Student: The target is 2-amino-4-hydroxy-6-hydroxymethyldihydropteridine pyrophosphokinase from Desulfonauticus, with this sequence: MEFSYQPSYLSLYIGLGSNLGKSILYLKNAKKRLCSLRFLIFVKESKIYWTEPQEKLNQPWFANQVLKFYVPAHIDPKNLLKFTSKIEQEMGRVRKEKYGPRTIDIDILIYGNKILNDSKLFLPHPKITKRAFVLIPLQEIEPNIKLFDQPIVFYLNQLDYKLLGKKIWQKNY

The starting design is a 77-residue minibinder: MSEEERIERAADLKAFISMAKEAREAFEKYGGDVEHPEERFIKKYLEMKKELKSIKDPEEREKRIEEIMEEAKKLEN

Folding the sequences together gives this model.
């Protein structure tokens, strides 16, 4: 084995969310489309968590999941955003509701060690430390990950949330 | 970039391309993942590096390196 060799690929974390219709099916379809991208290697996924809607209790719960991929370092995060936005658009066009919610949200959460503060893309995701429905599944698949040099439990302890099984209640996310 | 650095970069990129193909095939066939991806990646890197170094003709070796670099550029397509 070469002692000096370090693979150039980066760890990529993507958040998925859906609160319309067959939400689990939409998560699976989004994963399938992401896995078909030639420049991603699927590594692992969290279980699906269910998040209570903040505004109305009779709305469908959000199904949330975090996926991990490897991506080559030469692939620009903004190019990935182009593909994830296209997937969102294509899956959202299946629903014909006026002002209806999107069938799928695909968020780029973490892209290796890259820090990006662009009008179209922020890395790490600007809400990552404030959302239990991201932090909990992320901790499941990466228990030792640090966000801004702190473990995930540091951020969870600051949130007003409850977790019972796979169900999450959180105020002000 | 030195010839050795070009060989190592091509081997790294080809290892990724090969792993990405295997991961897609595993997903399509079983819905699952590739076991021990880090170990498999290193093995593919070492095999490709050895293959590139075994090409005695420098022009042929460089052609193979450029094919790998071009393949890596096309990953976004």
């Amino acid at each position: 084995m070469e002692f000096s060799y370090q693979p150039s690929y980066l760890s990529l974390y993507i958040g998925l969310g859906s609160n319309l219709g067959k939400s689990i099916l939409y998560l699976k379809n989004a994963k399938k489309r992401l896995c078909s991208l030639r420049f991603l290697i699927f590594v692992k996924e969290s279980k699906i968590y269910w998040t209570e809607p903040q505004e109305k209790l009779n709305q469908p719960w959000f199904a949330n999941q975090v996926l991990k991929f490897y991506v080559p370092a030469h692939i620009d995060p903004k190019n990935l955003l182009k593909f994830t936005s296209k997937i969102e658009q294509e899956m959202g066009r299946v629903r014909k509701e006026k002002y209806g919610p999107r069938t799928i949200d695909i968020d780029i959460l973490i892209y290796g060690n890259k820090i990006l503060n662009d009008s179209k893309l922020f890395l790490p995701h600007p809400k990552i430390t404030k959302r239990a429905f991201v932090l909990i599944p992320l901790q499941e698949i990466e228990p030792n990950i640090k966000l801004f040099d702190q473990p995930i439990v540091f951020y969870l302890n600051q949130l007003d949330y409850k977790l019972l099984g796979k169900k999450i209640w959180q105020k002000n996310y | 970039m030195s010839e050795e650095e070009r060989i190592e970069r091509a081997a790294d990129l080809k290892a990724f391309i090969s792993m990405a193909k295997e991961a897609r095939e595993a997903f399509e066939k079983y819905g699952g993942d590739v076991e021990h991806p880090e170990e498999r990646f290193i093995k593919k890197y070492l095999e490709m590096k050895k293959e590139l170094k075994s090409i005695k003709d420098p022009e042929e070796r460089e052609k193979r390196i450029e094919e790998i670099m071009e393949e890596a550029k096309k990953l976004e397509n």

Where does it sit?

Tutor: Its three helices cover a target surface that includes strand residues Tyr9, Ile41, Phe42 and Tyr70, a helix bearing Lys31, Lys32 and Cys35, and loops carrying Tyr5, Ser8, Arg38, Phe39 and His74. All the structures and binding outcomes here are computer predictions, not measurements. Each round mutates the best design so far, the baseline, and is compared with it.

Student: What does Ile42→Phe do in the binder's second helix?

Tutor: Ile42 only grazes the target's Tyr5. Predicted binding is essentially unchanged, so the baseline stands. The ring packs against target Glu2 and Tyr5, but that extra contact apparently adds little.

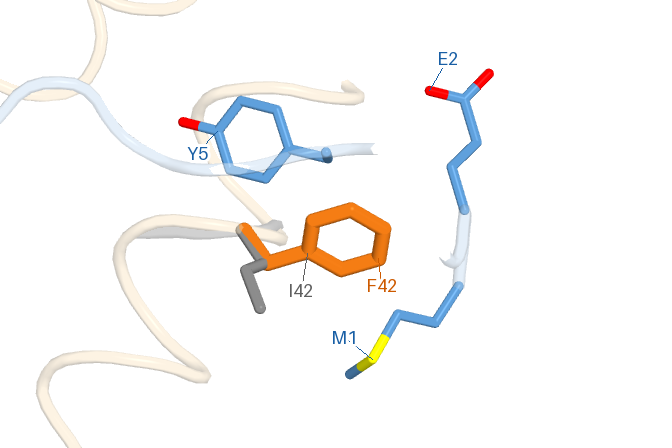
Ile42→Phe beside target Met1, Glu2 and Tyr5, with the old side chain gray, the new one orange and target residues blue. These views use one predicted model apiece and draw its polar contacts as dashes; the text goes by what most predictions agree on, which may be fewer bonds.

Student: And Asp12→Pro/Phe27→Ile, both in the first helix?

Tutor: Asp12 hydrogen-bonds to target Tyr5 and Ser8, including the Ser8 backbone, while Phe27 lies against target Lys31, Lys32 and Cys35. The calculation strongly disfavors the pair, and no reliable bound arrangement emerges. Proline cannot make those hydrogen bonds and tends to disrupt helices, while isoleucine lacks the ring's reach. Either could be responsible.

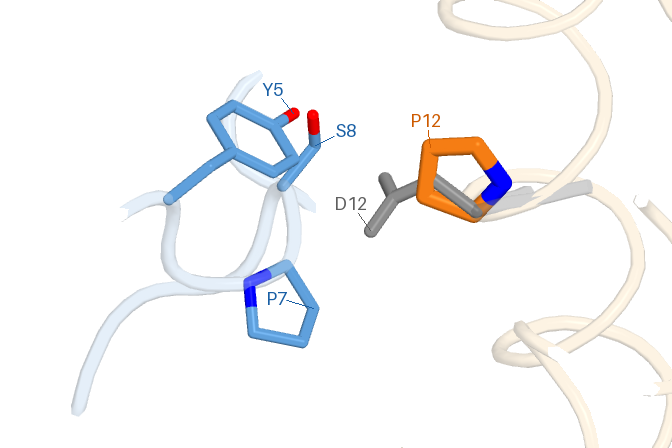
Asp12→Pro with target Tyr5, Pro7 and Ser8.

Student: What about Leu13→Phe/Phe27→His?

Tutor: Leu13, also in the first helix, brushes target His74, and Phe27 rests on the target helix. This combination is predicted to diminish binding. Phe13 packs on His74, but His27 only skims target Lys31, Cys35 and Phe42. A smaller, more polar ring may cover that patch poorly, though this round cannot separate the mutations.

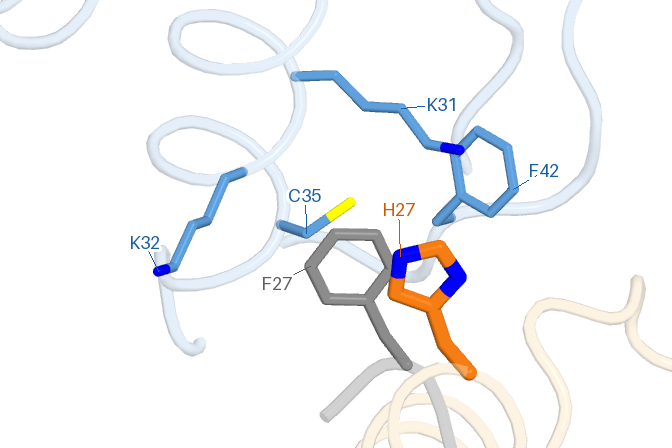
Phe27→His near target Lys31, Lys32, Cys35 and Phe42.

Student: How does Tyr45→Trp fare?

Tutor: Tyr45, in the second helix, leans on target Tyr5. The swap is disfavored by the calculation. Tryptophan packs on the same residue and finds no new partner, so the contacts leave the decline unexplained.

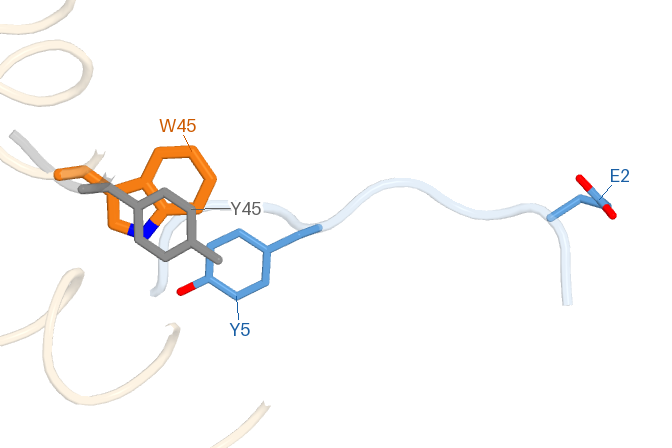
Tyr45→Trp beside target Glu2 and Tyr5.

Student: What happens with Leu75→Phe/Glu76→Leu in the third helix?

Tutor: Leu75 packs on target Arg38, and Glu76 lies against target Ile75 while hydrogen-bonding to Asn79. Together the mutations are predicted to diminish binding sharply, leaving no trustworthy pose. Leucine cannot keep that side-chain hydrogen bond, and phenylalanine may be too bulky, but neither is tested alone.

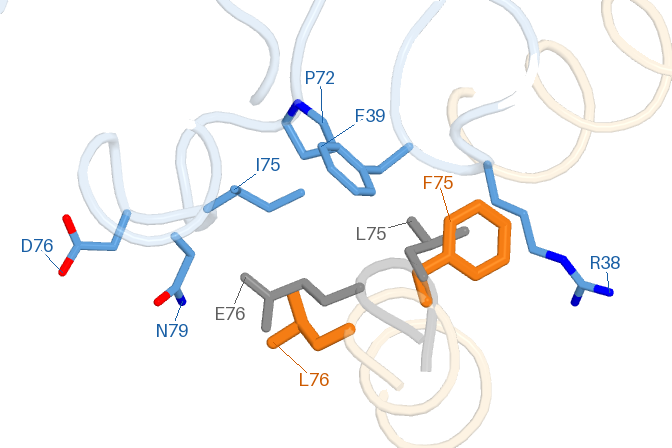
Leu75→Phe/Glu76→Leu with target Arg38, Phe39, Ile75 and Asn79.

Student: What does Leu13→Phe do by itself?

Tutor: Leu13 has just its glancing contact with target His74. The calculation disfavors the mutation, even though the ring packs more fully on His74. The contacts don't reveal why. It does mean the earlier paired decline cannot simply be blamed on His27.

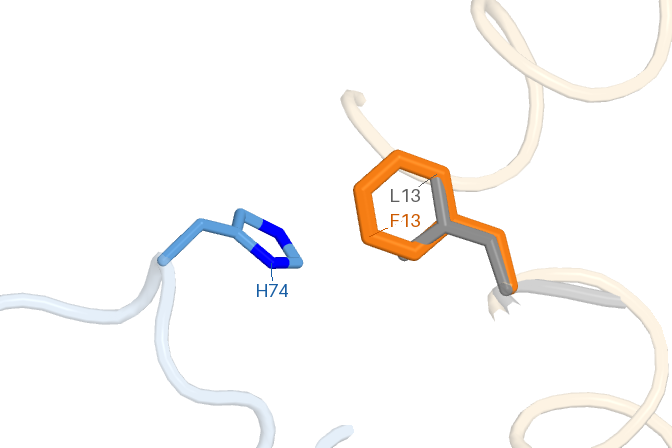
Leu13→Phe next to target His74.

Student: And Phe41→Ile, in the second helix?

Tutor: The binder's Phe41 sits on target Tyr5, Pro7 and Tyr9. This mutation is predicted to boost binding greatly, and it joins the baseline. Isoleucine keeps Tyr5 and Tyr9, gives up Pro7 and reaches the target's own Ile41, which binder Pro37 now touches too. Binder Asp33 gains a salt bridge to target Lys31 but also nears the like-charged Glu45, and binder Arg24 loses its hydrogen bond to the target's Arg38 backbone. The compact side chain plausibly lets the helix settle better against the strands.

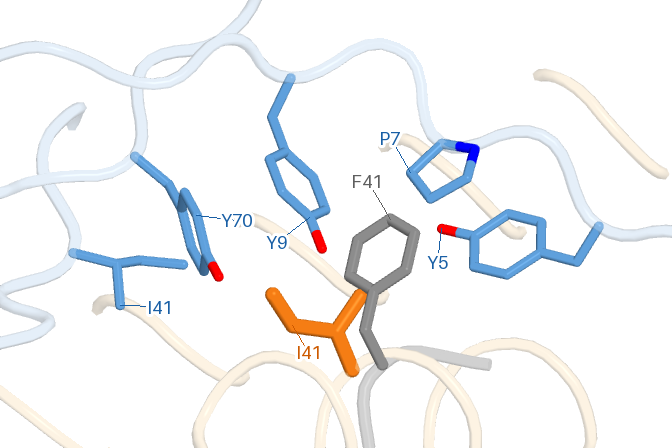
Phe41→Ile among target Tyr5, Pro7, Tyr9, Ile41 and Tyr70.

Student: What comes of Arg9→Val/Leu75→Gln?

Tutor: Arg9, in the first helix, grazes target Ser8, and Leu75 now packs on both Arg38 and Phe39 of the target. The pair is heavily disfavored by the calculation. Val9 makes no lasting contact, and Gln75 keeps only Arg38. Binder Glu76 gains a hydrogen bond to target His74, but the new contacts of binder Asp33 and Pro37 disappear. Glutamine may be too polar for Phe39, although valine's weaker liking for helices could also matter.

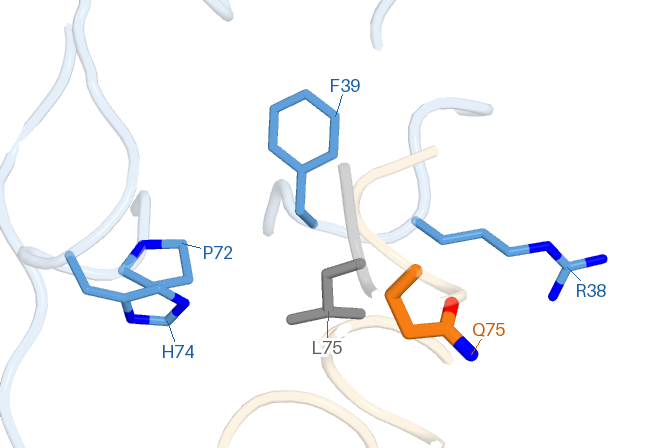
Leu75→Gln with target Arg38, Phe39, Pro72 and His74.

Student: How about Ser2→Thr?

Tutor: Ser2 lies at the binder's N-terminus, with no consistent target contact. The calculation is indifferent, and the baseline keeps serine. Threonine stays clear of the target too, which probably explains it.

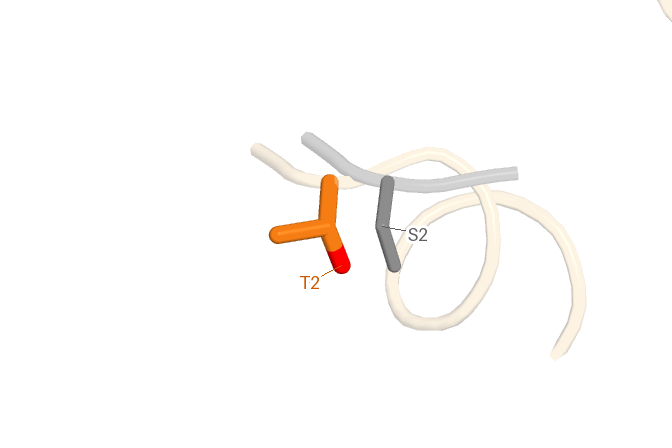
Ser2→Thr, with no target residue close enough to draw.

Student: What about Asp33→Ala/Ile42→Phe?

Tutor: Asp33, in the loop after the first helix, pairs with target Lys31, packs on target Phe42 and sits near target Glu45. Ile42 now packs on target Tyr5. The calculation favors this pair, and both mutations enter the baseline.

Ala33 lies on target Phe42 and Val43, and the binder's Phe42 stays on Tyr5. Binder Arg24 regains its backbone hydrogen bond and Phe27 reaches target Phe42, while binder Pro37 loses target Ile41 and binder Ile41 loses Tyr5. Shedding repulsion from Glu45 and adding nonpolar contact may outweigh the lost salt bridge. Ile42→Phe alone is neutral in the starting design, which hints at alanine, but the background differs and Asp33→Ala is not isolated.

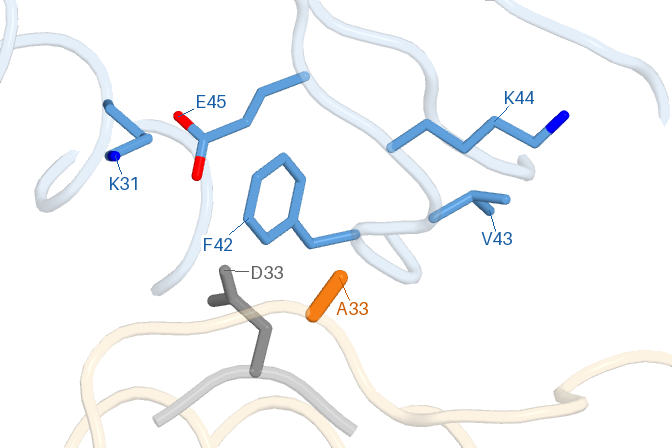
Asp33→Ala near target Lys31, Phe42, Val43 and Glu45.

Student: What does Phe27→Asp do?

Tutor: Phe27 now spans target Lys31, Lys32, Cys35 and Phe42. Aspartate there is predicted to diminish binding. It retains only a faint contact with Cys35 and forms no salt bridge to either lysine. This patch seems to offer packing surface, probably including the lysines' hydrocarbon stems, rather than a partner for a short acid.

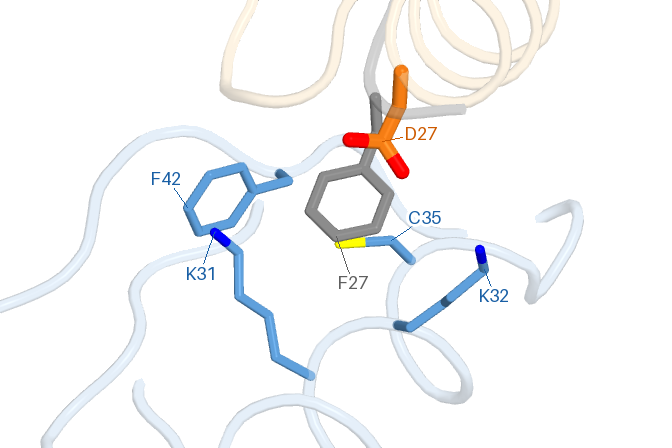
Phe27→Asp with target Lys31, Lys32, Cys35 and Phe42.

Student: And Glu76→Lys?

Tutor: Glu76 still packs on target Ile75 and hydrogen-bonds to Asn79. Predicted binding holds about level, so the baseline keeps glutamate. Lysine loses the hydrogen bond and lightly touches target Phe39, Ile75, Asn79 and Phe83. Neither that bond nor the negative charge appears essential.

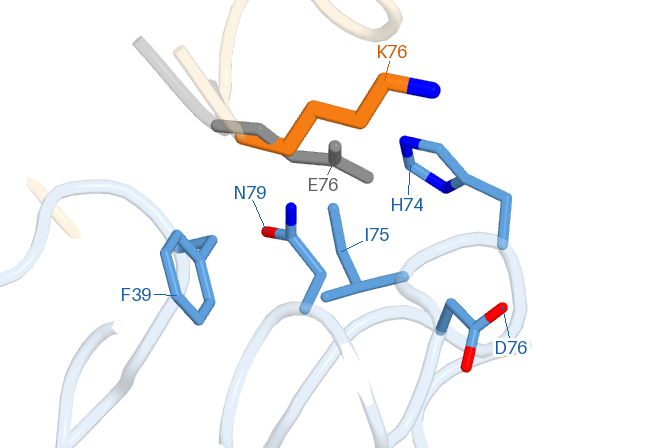
Glu76→Lys near target Phe39, His74, Ile75 and Asn79.

Student: How does Asp12→Glu/Ala20→Val turn out?

Tutor: Asp12 has its hydrogen bonds to target Tyr5 and Ser8, and Ala20, further along the first helix, sits on target Ile41. The pair is disfavored by the calculation. Glu12 touches both partners without hydrogen-bonding. Val20 adds target Arg38 and Phe39, but binder Phe16 loses Phe39 and binder Arg24 loses Arg38. Glutamate may be too long, or valine may crowd its neighbors off the target, or both.

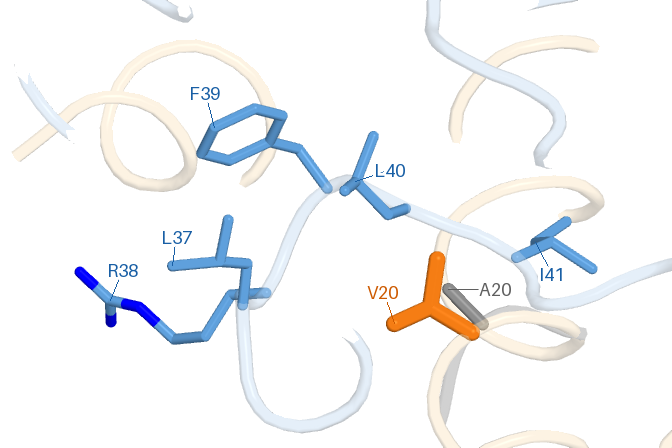
Ala20→Val against target Arg38, Phe39 and Ile41.

Student: What about Phe27→Trp/Leu75→Tyr?

Tutor: Phe27 covers the target helix and target Phe42, while Leu75 rests on target Arg38 and Phe39. A steep drop in binding is predicted. Trp27 keeps only Lys32 and Cys35, whereas Tyr75 holds both its partners. Binder Glu76 picks up target His74, but hydrogen bonds vanish from binder Arg24, Ala72 and Glu76 to target Arg38, His74 and Asn79, respectively. The added bulk may shift the binder, though the share of each mutation is unknown.

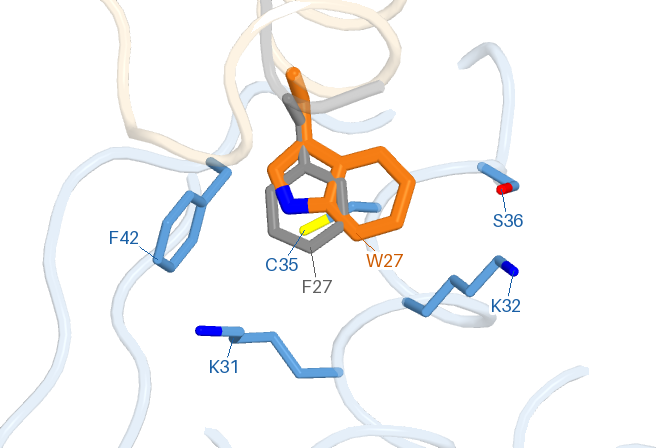
Phe27→Trp with target Lys31, Lys32, Cys35 and Phe42.

Student: What does Leu13→Phe do in the present baseline?

Tutor: Leu13 still only skims target His74. Once again the mutation is predicted to diminish binding. The ring packs on His74 as before, so in both backgrounds more contact fails to help, for reasons the contacts don't show.

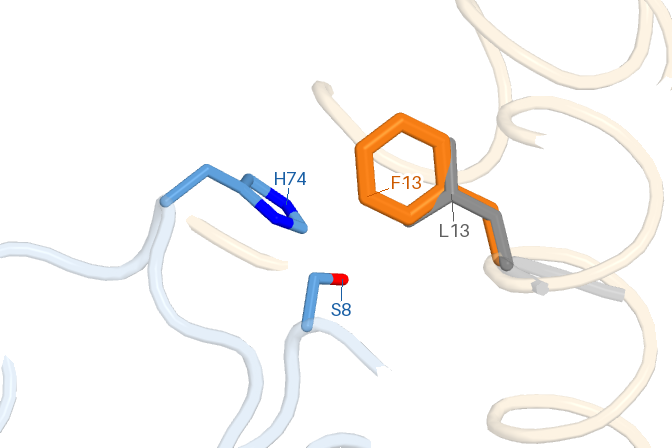
Leu13→Phe near target Ser8 and His74.

Student: And Phe27→Met/Val34→Lys?

Tutor: Phe27 has its broad footprint around target Cys35, and Val34, in the binder's loop, brushes target Phe42 and Val43. The calculation disfavors the combination. Met27 packs on Cys35 alone, Lys34 has no stable contact, and binder Ala33 loses Val43. Thinner nonpolar coverage is a likely cause, and either mutation could contribute.

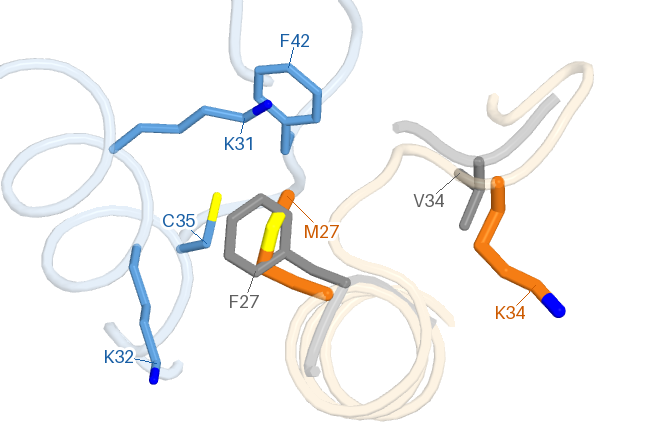
Phe27→Met/Val34→Lys with target Lys31, Lys32, Cys35 and Phe42.

Student: What happens with Ala33→Arg/Glu38→Leu?

Tutor: Ala33 lies on target Phe42 and Val43, and Glu38, in the second helix, both packs on and hydrogen-bonds to target Tyr70. These mutations are strongly disfavored by the calculation, and the binder cannot be placed with confidence. Arginine may be too large or be repelled by nearby target lysines, and leucine cannot keep the bond to Tyr70. Their effects cannot be separated.

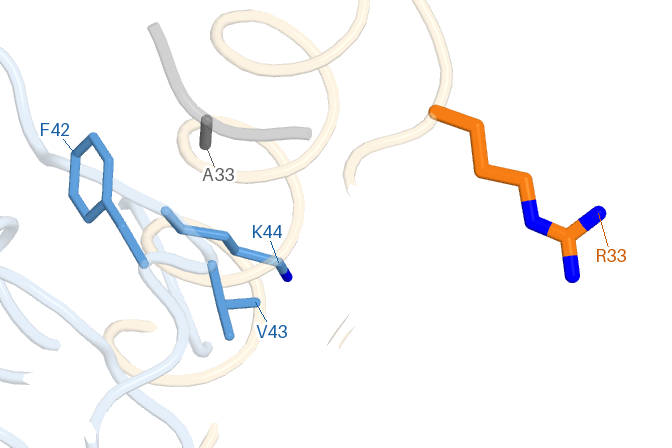
Ala33→Arg, overlaid on the earlier design's pose, near target Phe42, Val43 and Lys44.

Student: Which design comes out best overall?

Tutor: The one carrying Asp33→Ala/Phe41→Ile/Ile42→Phe, which has a confidently modelled interface and is predicted to bind far better than the start: MSEEERIERAADLKAFISMAKEAREAFEKYGGAVEHPEERIFKKYLEMKKELKSIKDPEEREKRIEEIMEEAKKLEN

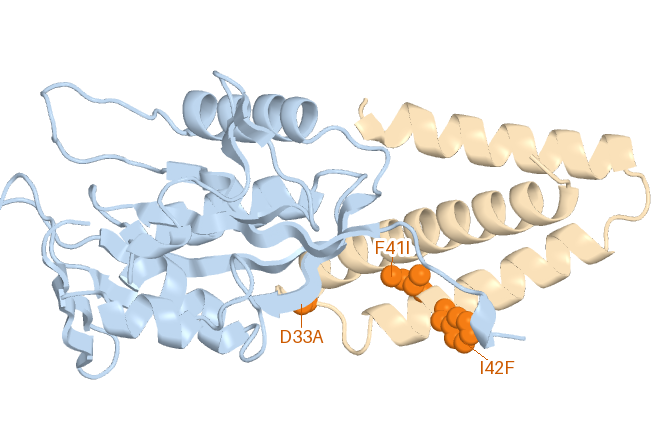
The whole final complex, with the target pale blue, the binder pale orange and the side chains that differ from the start as orange spheres.

Student: So what does this target want from a binder?

Tutor: The predictions favor a well-fitted nonpolar core. Binder Phe16, never mutated here, spreads over target Tyr9, Phe39, Ile41, Tyr70, Val71 and Pro72, while binder Met19 and Ala20 meet target Ile41. The clearest gain comes from a compact, branched isoleucine at binder position 41, against target Tyr9 and Ile41.

Around that core they favor phenylalanine at binder position 27 for the target helix, leucine at 75 for target Arg38 and Phe39, and tyrosine at 45 for target Tyr5. Small, uncharged Ala33 is favored together with the binder's Phe42. The best design also keeps hydrogen bonds from binder Asp12 to target Tyr5 and Ser8, Arg24 to the Arg38 backbone, Glu38 to Tyr70, and the Ala72 backbone to His74. Binder positions 2 and 76 tolerate threonine and lysine, respectively.

The predictions argue against Phe13, Trp45 and Asp27 in the binder, each disfavored alone. Evidence against replacing Asp12, Ala20, Glu38 or Leu75 comes only from paired mutations and is less certain. Overall, they favor side chains that fit the surface over ones that merely add bulk or contact.